A Nanobody Against a Kocuria ImmA/IrrE Family Metallo-endopeptidase

The target was an ImmA/IrrE family metallo-endopeptidase from Kocuria, possibly one domain of a longer protein. Enzymes of this family are typically zinc-dependent proteases. The binder was a nanobody of 123 residues, which meets its target mainly through three loops, CDR1, CDR2 and CDR3. Every structure here was modelled and every change in binding was computed from those models; nothing was measured, and whether any of these designs binds is unknown. Residues in both chains are numbered sequentially from the first one shown.

Target sequence: MFGPWAITHERGIEVIRLPLRHLSGYTDGRRIWLDQHLTATEARCTLTHELIHLARGHDQHQPPAVEDRVRADTARLLVPWAAITAQAGSQLNTWHLA

Starting nanobody sequence: QVQLQESGGGLVQPGGSLRLSCAASGDISGIAYVGWYRQAPGHQRELVAVKLSDRFTEYTESVKGRFTISRDNARKMVYLQMNSLKPEDTAVYYCNAGRPRAGSEYGYNIQYWGQGTQVTVSS

Structure prediction before any mutation:
């Protein structure tokens, strides 16, 4: 299973939990900030989303089409095809643009 | 390793302004965010403003448009400009900063807090 926390440790990416009001996560291209109130599942999803932004060199707000692609790629990493097929209509809906 | 000291609190009439200052000492190079919290009697400490980067600042809704957080790294200062003050802004205000904890999973951080400065808005 994809492990976003292991990637942060392996790559030396700093992740900081704090209260955020309008976002679940944020990246400036170097660090990742996550809302401290996310559940473990929400944090895993949000962290994966921010890691994809970081891997693609995004260090600021991205257009909606780019965000849609990042959300889709996040789902492909976290929700295996077999699980998606078995649960028809499952969606990731807990992360936000950083 | 980091110490924070607030100043600038006091008594002010509704509609007035105050600027809170927070002096940091020690090694601030790893600080990943700065912020202001407040606590009124009988309430939990609540976030007022947070600054993650030059491009990201967030405010609790009740202070948006009235309060401005800023940071001066050369002087090791954090500020909270508070305009159009209301009686419900009465609280002890705390300066806050955080940095990543080395080796931490799940994003736990080391936080630093000032001792607080009282702001009282009353006629």
């Amino acid at each position: 299973m994809f492990g976003p926390w292991a990637i942060t440790h392996e790559r030396g990416i700093e992740v900081i939990r704090l209260p955020l009001r309008h976002l679940s996560g944020y990246t400036d291209g170097r660090r990742i900030w996550l809302d401290q109130h996310l559940t473990a599942t929400e944090a895993r999803c949000t962290l994966t989303h921010e890691l994809i932004h970081l891997a693609r060199g995004h260090d600021q707000h991205q257009p909606p089409a780019v965000e849609d692609r990042v959300r889709a790629d996040t789902a492909r990493l976290l929700v295996p095809w077999a699980a998606i097929t078995a649960q028809a209509g499952s969606q990731l809906n807990t992360w936000h643009l950083a | 390793q980091v110490q924070l000291q607030e100043s600038g609190g006091g008594l002010v009439q509704p509609g007035g302004s105050l600027r809170l200052s927070c002096a940091a000492s020690g090694d601030i190079s790893g600080i990943a965010y700065v912020g202001w919290y407040r606590q009124a009697p009988g309430h939990q400490r609540e976030l007022v403003a947070v600054k993650l980067s030059d491009r990201f600042t967030e405010y609790t809704e009740s202070v948006k448009g009235r309060f401005t957080i800023s940071r001066d790294n050369a002087r090791k200062m954090v500020y909270l400009q508070m305009n159009s003050l209301k009686p419900e802004d009465t609280a002890v205000y705390y300066c806050n900063a955080g940095r990543p904890r080395a080796g931490s999973e799940y994003g736990y951080n080391i936080q630093y807090w000032g001792q607080g400065t009282q702001v009282t808005v009353s006629s």

The site on the target centered on the strand residues Val15, Ile16, Arg17 and Leu18, with Tyr26, Arg31 and Trp33 on neighboring strands. Trp5 and His9 lay on helices at one side, and a loop from Pro19 to Leu23 at the other. It therefore offered greasy and aromatic surface, several basic side chains, and backbone groups free to hydrogen-bond.

In the starting model, CDR1 of the nanobody hydrogen-bonded through its backbone to target Arg31 and Trp33, while its Ala32 and Tyr33 covered Ile16. In CDR2, Leu52 and Phe56 packed against hydrophobic and aromatic target residues, and Glu58 bonded to the backbone of Arg21 and His22. In CDR3, Tyr106 lay against Trp5, and Gly107 and Asn109 held the backbone of Arg17. This was the first reference.

The first design carried Y59W in CDR2 and G107D in CDR3. Tyr59 made only marginal contact with target Arg21 and His22, whereas Gly107 shared a backbone-to-backbone hydrogen bond with Arg17. The pair was predicted to be neutral, and the reference was kept. Asp107 lost the bond to Arg17, as did the backbone of Tyr106, but Glu58 gained a hydrogen bond to His22 and Glu105 packed against Trp5. These gains may have offset the losses.

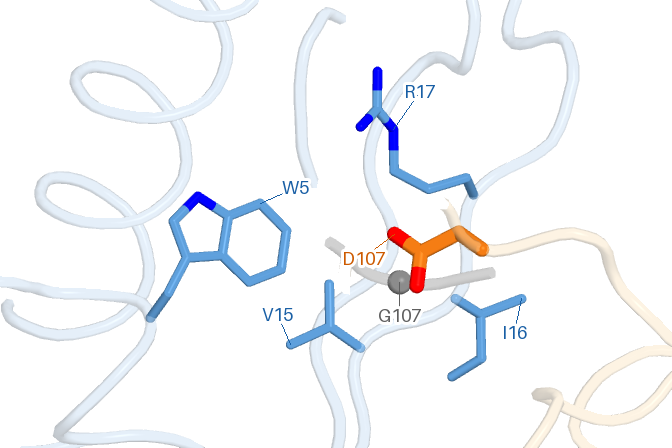
Close-up of G107D, with the old side chain in gray, the new one in orange and target residues Trp5, Val15, Ile16 and Arg17 in blue. These views use one predicted model apiece and draw its polar contacts as dashes; the text counts only contacts that most of the models share.

Next came G30P in CDR1 with P100H in CDR3. Gly30 hydrogen-bonded through its backbone to target Arg31, and Pro100 packed on Glu14 and Ile16. Together the substitutions were predicted to be beneficial, and both were carried into a new reference. Pro30 kept the backbone bond. His100 still packed on Glu14 and added a side-chain hydrogen bond to the backbone of Val15, which proline's side chain cannot form. That bond may account for some of the gain, though the two changes were not separated.

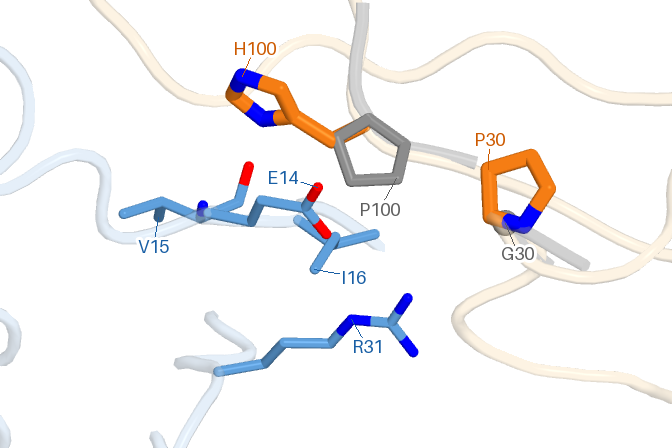
Close-up of P100H and G30P with target residues Glu14, Val15, Ile16 and Arg31.

The third design paired Y106F with G107N, neighbors in CDR3. Tyr106 packed on target Trp5 and bonded through its backbone to Arg17, the residue that Gly107 also held by its backbone. The combination was expected to hurt badly, so the reference stood. The model gave no reliable placement from which to read new contacts. Phe keeps the aromatic ring, and Asp had been tolerated at 107, so the contacts do not explain so large a loss.

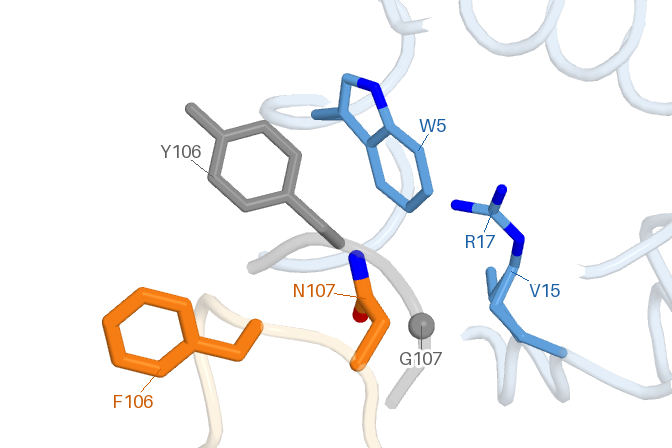
Close-up of G107N and Y106F with target residues Trp5, Val15 and Arg17.

Three substitutions followed: R55L and E58Y in CDR2, and S104L in CDR3. Arg55 packed on and hydrogen-bonded to target Gln60. Glu58 packed on Arg21 and His22 and bonded through its side chain to their backbone. Ser104 only grazed His9. The set was predicted to be strongly deleterious and was dropped, with no dependable pose for the new residues. Losing the negative charge of Glu58 beside a basic stretch of the target is one plausible cost, but any of the three could have contributed.

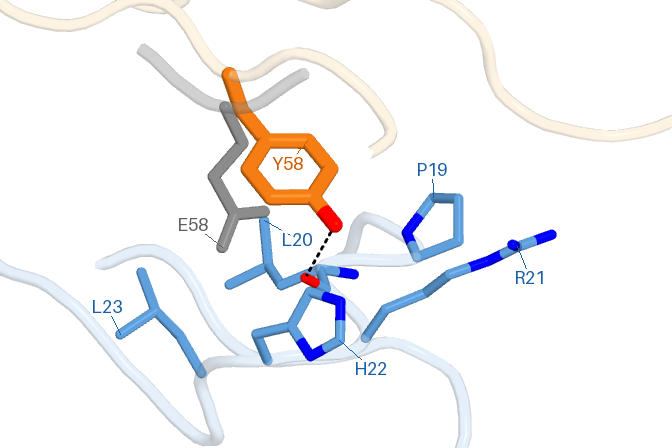
Close-up of E58Y with target residues Pro19, Leu20, Arg21, His22 and Leu23.

In CDR1, A32F and Y33S were tried together. Ala32 packed on target Ile16 and Arg31 and hydrogen-bonded through its backbone to Trp33; Tyr33 covered Ile16 and Leu18. The model predicted a severe destabilization of the complex, and the reference was unchanged. The new contacts could not be read with confidence. Ser has no ring with which to cover the two hydrophobic residues, which may be part of the reason, although A32F was not tested apart from it.

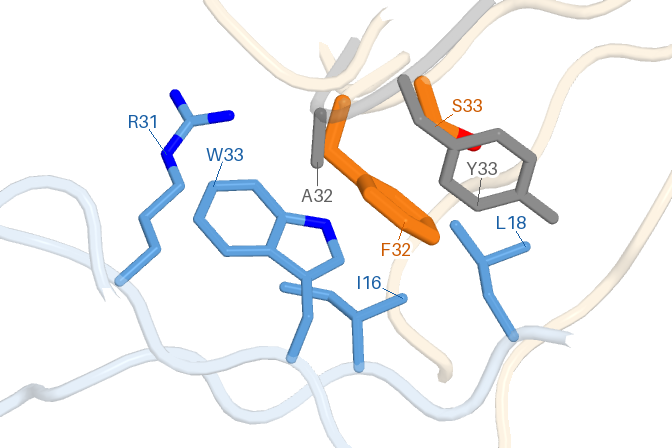
Close-up of A32F and Y33S with target residues Ile16, Leu18, Arg31 and Trp33.

The sixth design combined Y59Q in CDR2 with E105P in CDR3. Both old residues sat at the margin, Tyr59 near target Arg21 and Glu105 near Trp5 and His9. The pair was expected to enhance affinity, and both substitutions entered the reference. The new residues remained marginal: Gln59 lightly touched Arg21 and His22, and Pro105 stayed beside Trp5 and His9. The contacts do not explain the gain, and it cannot be assigned to either change.

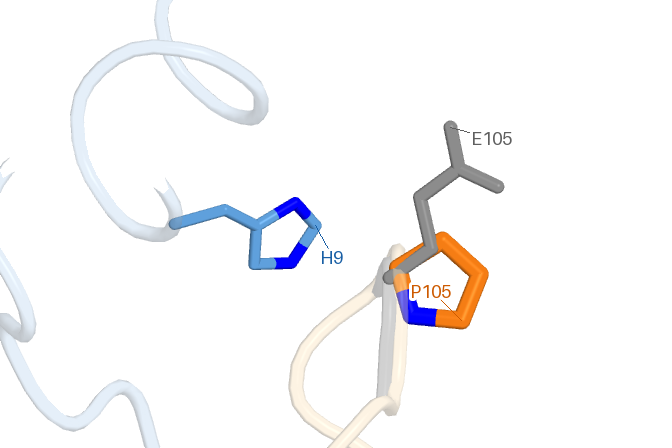
Close-up of E105P with target residue His9.

L52V in CDR2 was then joined by R99H and H100F in CDR3. Leu52 packed on target Leu18, Tyr26 and Trp33. Arg99 had no steady contact, while His100 packed on Glu14 and bonded to the backbone of Val15. This design was predicted to be far worse than the reference, which was retained, and no trustworthy interface was modelled. Val is hydrophobic like Leu but smaller and differently branched, so it may have filled the space less well; the other two changes leave that uncertain.

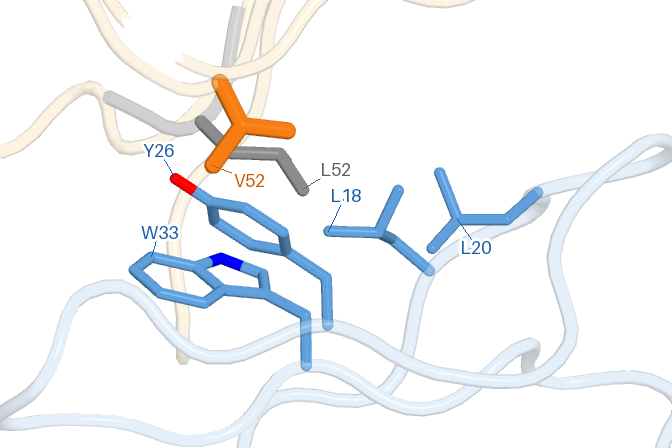
Close-up of L52V with target residues Leu18, Leu20, Tyr26 and Trp33.

F56H in CDR2 was tested with N109R in CDR3. Phe56 packed on target Leu23 and Tyr26. Asn109 packed on Ile16 and hydrogen-bonded through its side chain to the backbone of Arg17. Affinity was expected to fall sharply, and neither substitution was kept. The modelled pose was too uncertain to show new contacts. Arg109 would bring a long, positively charged side chain close to target Arg17, so repulsion is a reasonable suspicion.

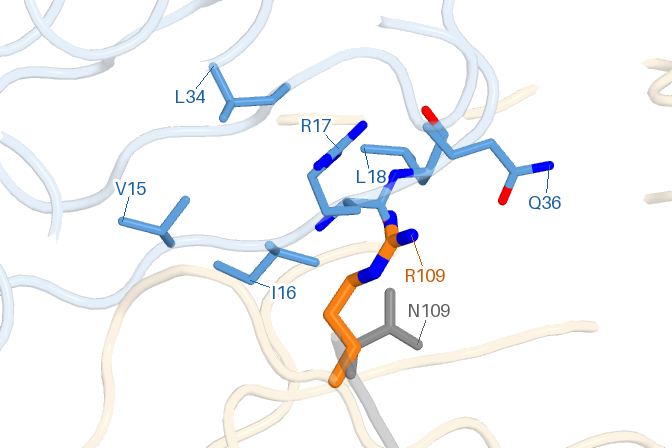
Close-up of N109R with target residues Val15, Ile16, Arg17, Leu18, Leu34 and Gln36, the variant laid onto the earlier design's pose.

F56H returned, this time with Q59Y, which restored the starting residue at 59. Phe56 again lay on target Leu23 and Tyr26, and Gln59 lightly touched Arg21 and His22. The prediction was neutral, and the reference did not change. His56 kept both of Phe56's contacts, probably because its ring is also flat and aromatic, and the backbone of Tyr59 bonded to His22. Since F56H was tolerated here, N109R became the likelier source of the preceding loss.

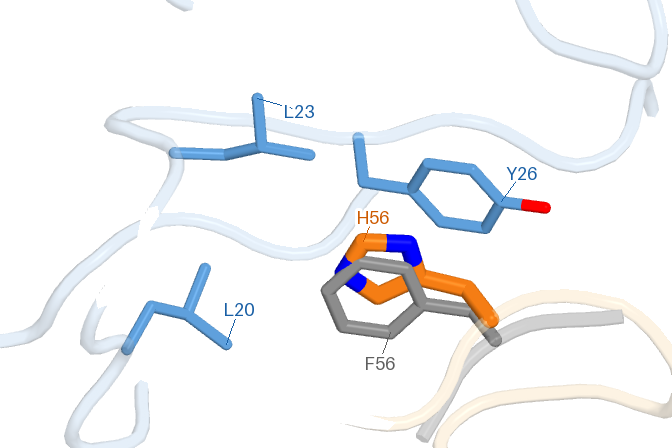
Close-up of F56H with target residues Leu20, Leu23 and Tyr26.

The tenth design held P30I and Y33W in CDR1 and Y106I in CDR3. Pro30 touched target Arg31 only lightly, Tyr33 packed on Ile16 and Leu18, and Tyr106 packed on Trp5. The three together were predicted to be heavily deleterious, leaving the reference in place and no confident contacts to compare. Ile106 lacks an aromatic ring to set against Trp5, a possible reason, but the design does not show which substitution mattered most.

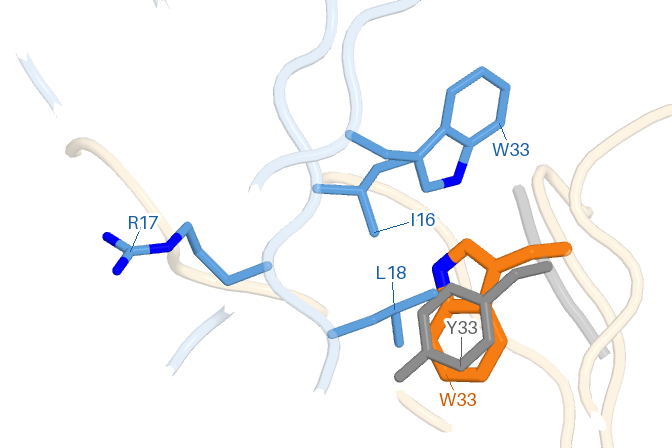
Close-up of Y33W with target residues Ile16, Arg17, Leu18 and Trp33.

Q59Y was next combined with N109R. Gln59 was a marginal neighbor of target Arg21 and His22, while Asn109 packed on Ile16 and bonded to the backbone of Arg17. The complex was predicted to be greatly destabilized, and the reference held. No secure pose emerged. Q59Y had been tolerated beside F56H, so suspicion again falls on N109R, whose positive charge would sit near that of Arg17.

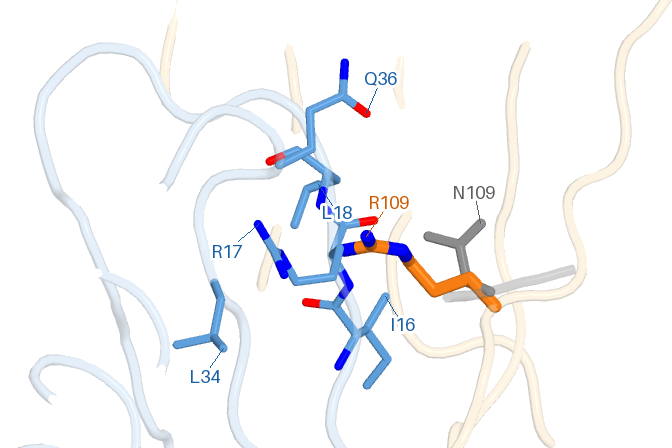
Close-up of N109R with target residues Ile16, Arg17, Leu18, Leu34 and Gln36, the variant laid onto the earlier design's pose.

Two CDR3 substitutions, R99K and Y106W, made up the following design. Arg99 had no steady contact with the target, and Tyr106 packed on Trp5. The pair was expected to hurt, plainly though less drastically than several earlier sets, and was not carried forward. Lys99 still made no steady contact, and Trp106 still packed on Trp5. The larger ring system may suit the spot less well, but the retained contact does not itself explain the loss.

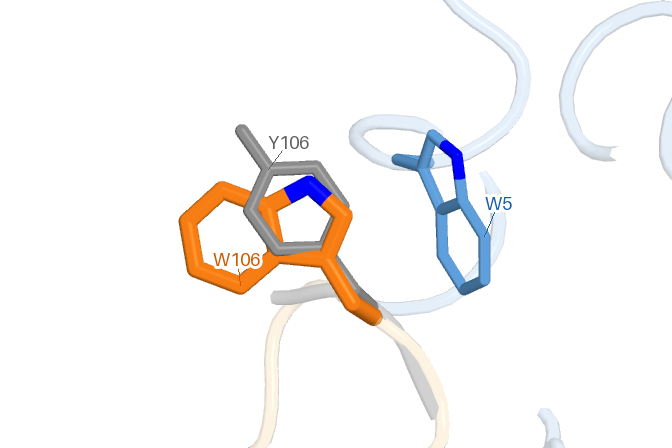
Close-up of Y106W with target residue Trp5.

A32G in CDR1 was paired with R99H in CDR3. Ala32 packed on target Ile16 and Arg31 and bonded through its backbone to Trp33; Arg99 again had no steady contact. The prediction was strongly deleterious, and the reference remained. Gly32 kept the backbone bond but not the packing, as expected once the methyl group was gone. Elsewhere, Ile31 lost its backbone bond to Arg31, and Asn109 its packing on Ile16. His99 made no steady contact, though its influence cannot be excluded.

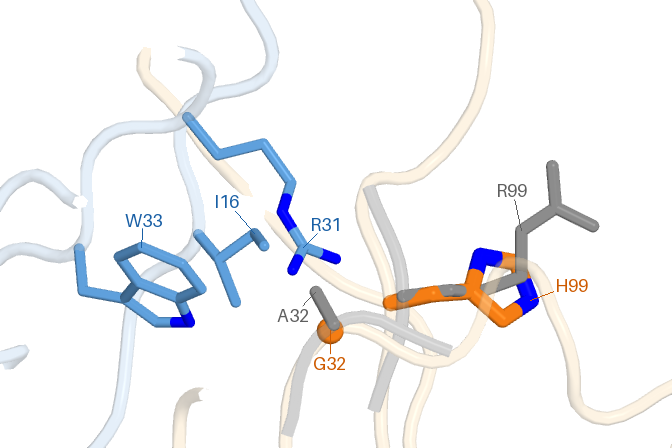
Close-up of A32G and R99H with target residues Ile16, Arg31 and Trp33.

The fourteenth design joined F56H and E58D in CDR2 to N109R in CDR3. Phe56 packed on target Leu23 and Tyr26, Glu58 packed on and bonded to the backbone of Arg21 and His22, and Asn109 held the backbone of Arg17. Together they were predicted to hurt severely, so none was adopted, and the new contacts were unreadable. N109R had accompanied a large loss twice already and may suffice to explain this one; Asp58, shorter than Glu, could have added to it.

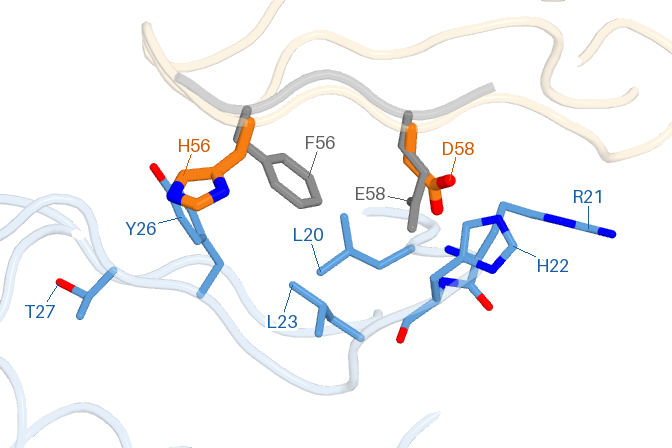
Close-up of E58D and F56H with target residues Leu20, Arg21, His22, Leu23, Tyr26 and Thr27, the variant laid onto the earlier design's pose.

F56H and Q59Y were then combined with Y108G in CDR3. Phe56 packed on target Leu23 and Tyr26, Gln59 lay near Arg21 and His22, and Tyr108 lightly touched Arg17. This design was predicted to stabilize the complex, and all three substitutions passed into the reference. His56 kept its predecessor's contacts, and Gly108 formed backbone-to-backbone hydrogen bonds with Val15 and Arg17. Some contacts were lost, including the His100 side-chain bond to Val15 and the Gly107 bond to Arg17. Because the first two substitutions had been neutral without Y108G, the gain can be traced to adding it, probably through the new backbone pairing.

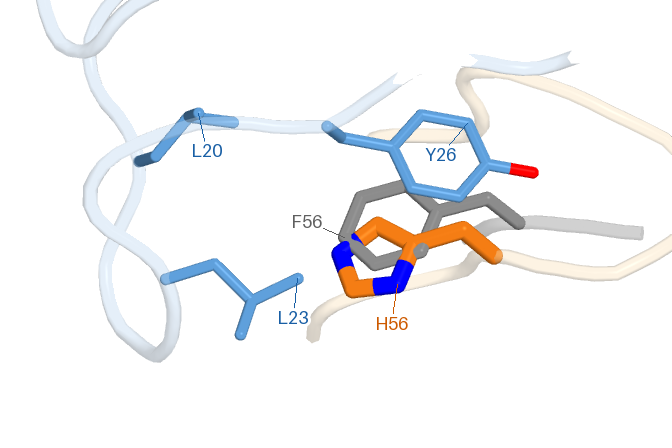
Close-up of F56H with target residues Leu20, Leu23 and Tyr26.

The last design brought L52I in CDR2 together with Y106L and N109Q in CDR3. Leu52 packed on target Leu18, Leu20, Tyr26 and Trp33; Tyr106 packed on Trp5 and bonded through its backbone to Arg17; and Asn109 bonded through its side chain to Arg17's backbone. A large loss of affinity was predicted, and the reference was kept. No confident pose was available for comparison. Leu106 would remove the aromatic ring facing Trp5, a likely cost, but the three effects cannot be separated.

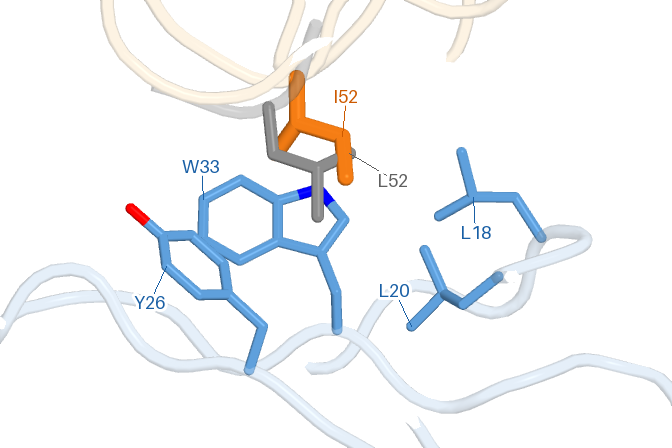
Close-up of L52I with target residues Leu18, Leu20, Tyr26 and Trp33.

The best design overall was therefore the one completed by F56H, Q59Y and Y108G. Relative to the start it carried G30P, F56H, P100H, E105P and Y108G, with Tyr59 back in place. It was predicted to be far better than the starting nanobody, although its modelled interface was only moderately confident.

Final nanobody sequence: QVQLQESGGGLVQPGGSLRLSCAASGDISPIAYVGWYRQAPGHQRELVAVKLSDRHTEYTESVKGRFTISRDNARKMVYLQMNSLKPEDTAVYYCNAGRHRAGSPYGGNIQYWGQGTQVTVSS

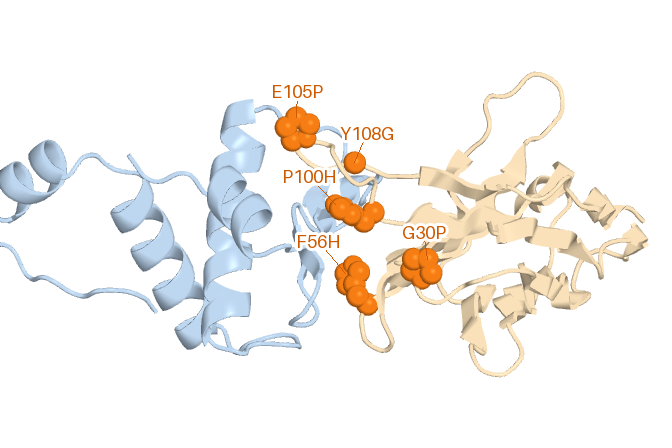
The whole final complex, with the target in pale blue, the binder in pale orange and the side chains that differ from the start as orange spheres.

For this target, the predictions favor a nanobody that covers the hydrophobic patch and also pairs with the exposed backbone. In CDR1, they favor small Ala32 and aromatic Tyr33 against Ile16 and its neighbors; Phe or Gly at 32, and Ser or Trp at 33, appeared only in designs with large predicted losses, always alongside other changes. In CDR2, Leu52 seems best kept, since Val and Ile both accompanied large losses. Position 56 accepts Phe or His against Leu23 and Tyr26, and marginal position 59 tolerates several residues. Glu58 suits the basic stretch at Arg21 and His22, and neither Tyr nor Asp fared well in its place, though neither was tested alone.

In CDR3, the predictions favor Tyr106 against Trp5, as Phe, Ile, Leu and Trp all came with losses. Gly108 has the clearest support, through its backbone pairing with Val15 and Arg17. Asn109, a compact polar residue, is preferred beside Arg17; Arg there is the change most consistently worth avoiding, and Gln is doubtful. His100 and Pro105 each arrived in a favorable pair, so their separate value is still open, as is that of Pro30 in CDR1.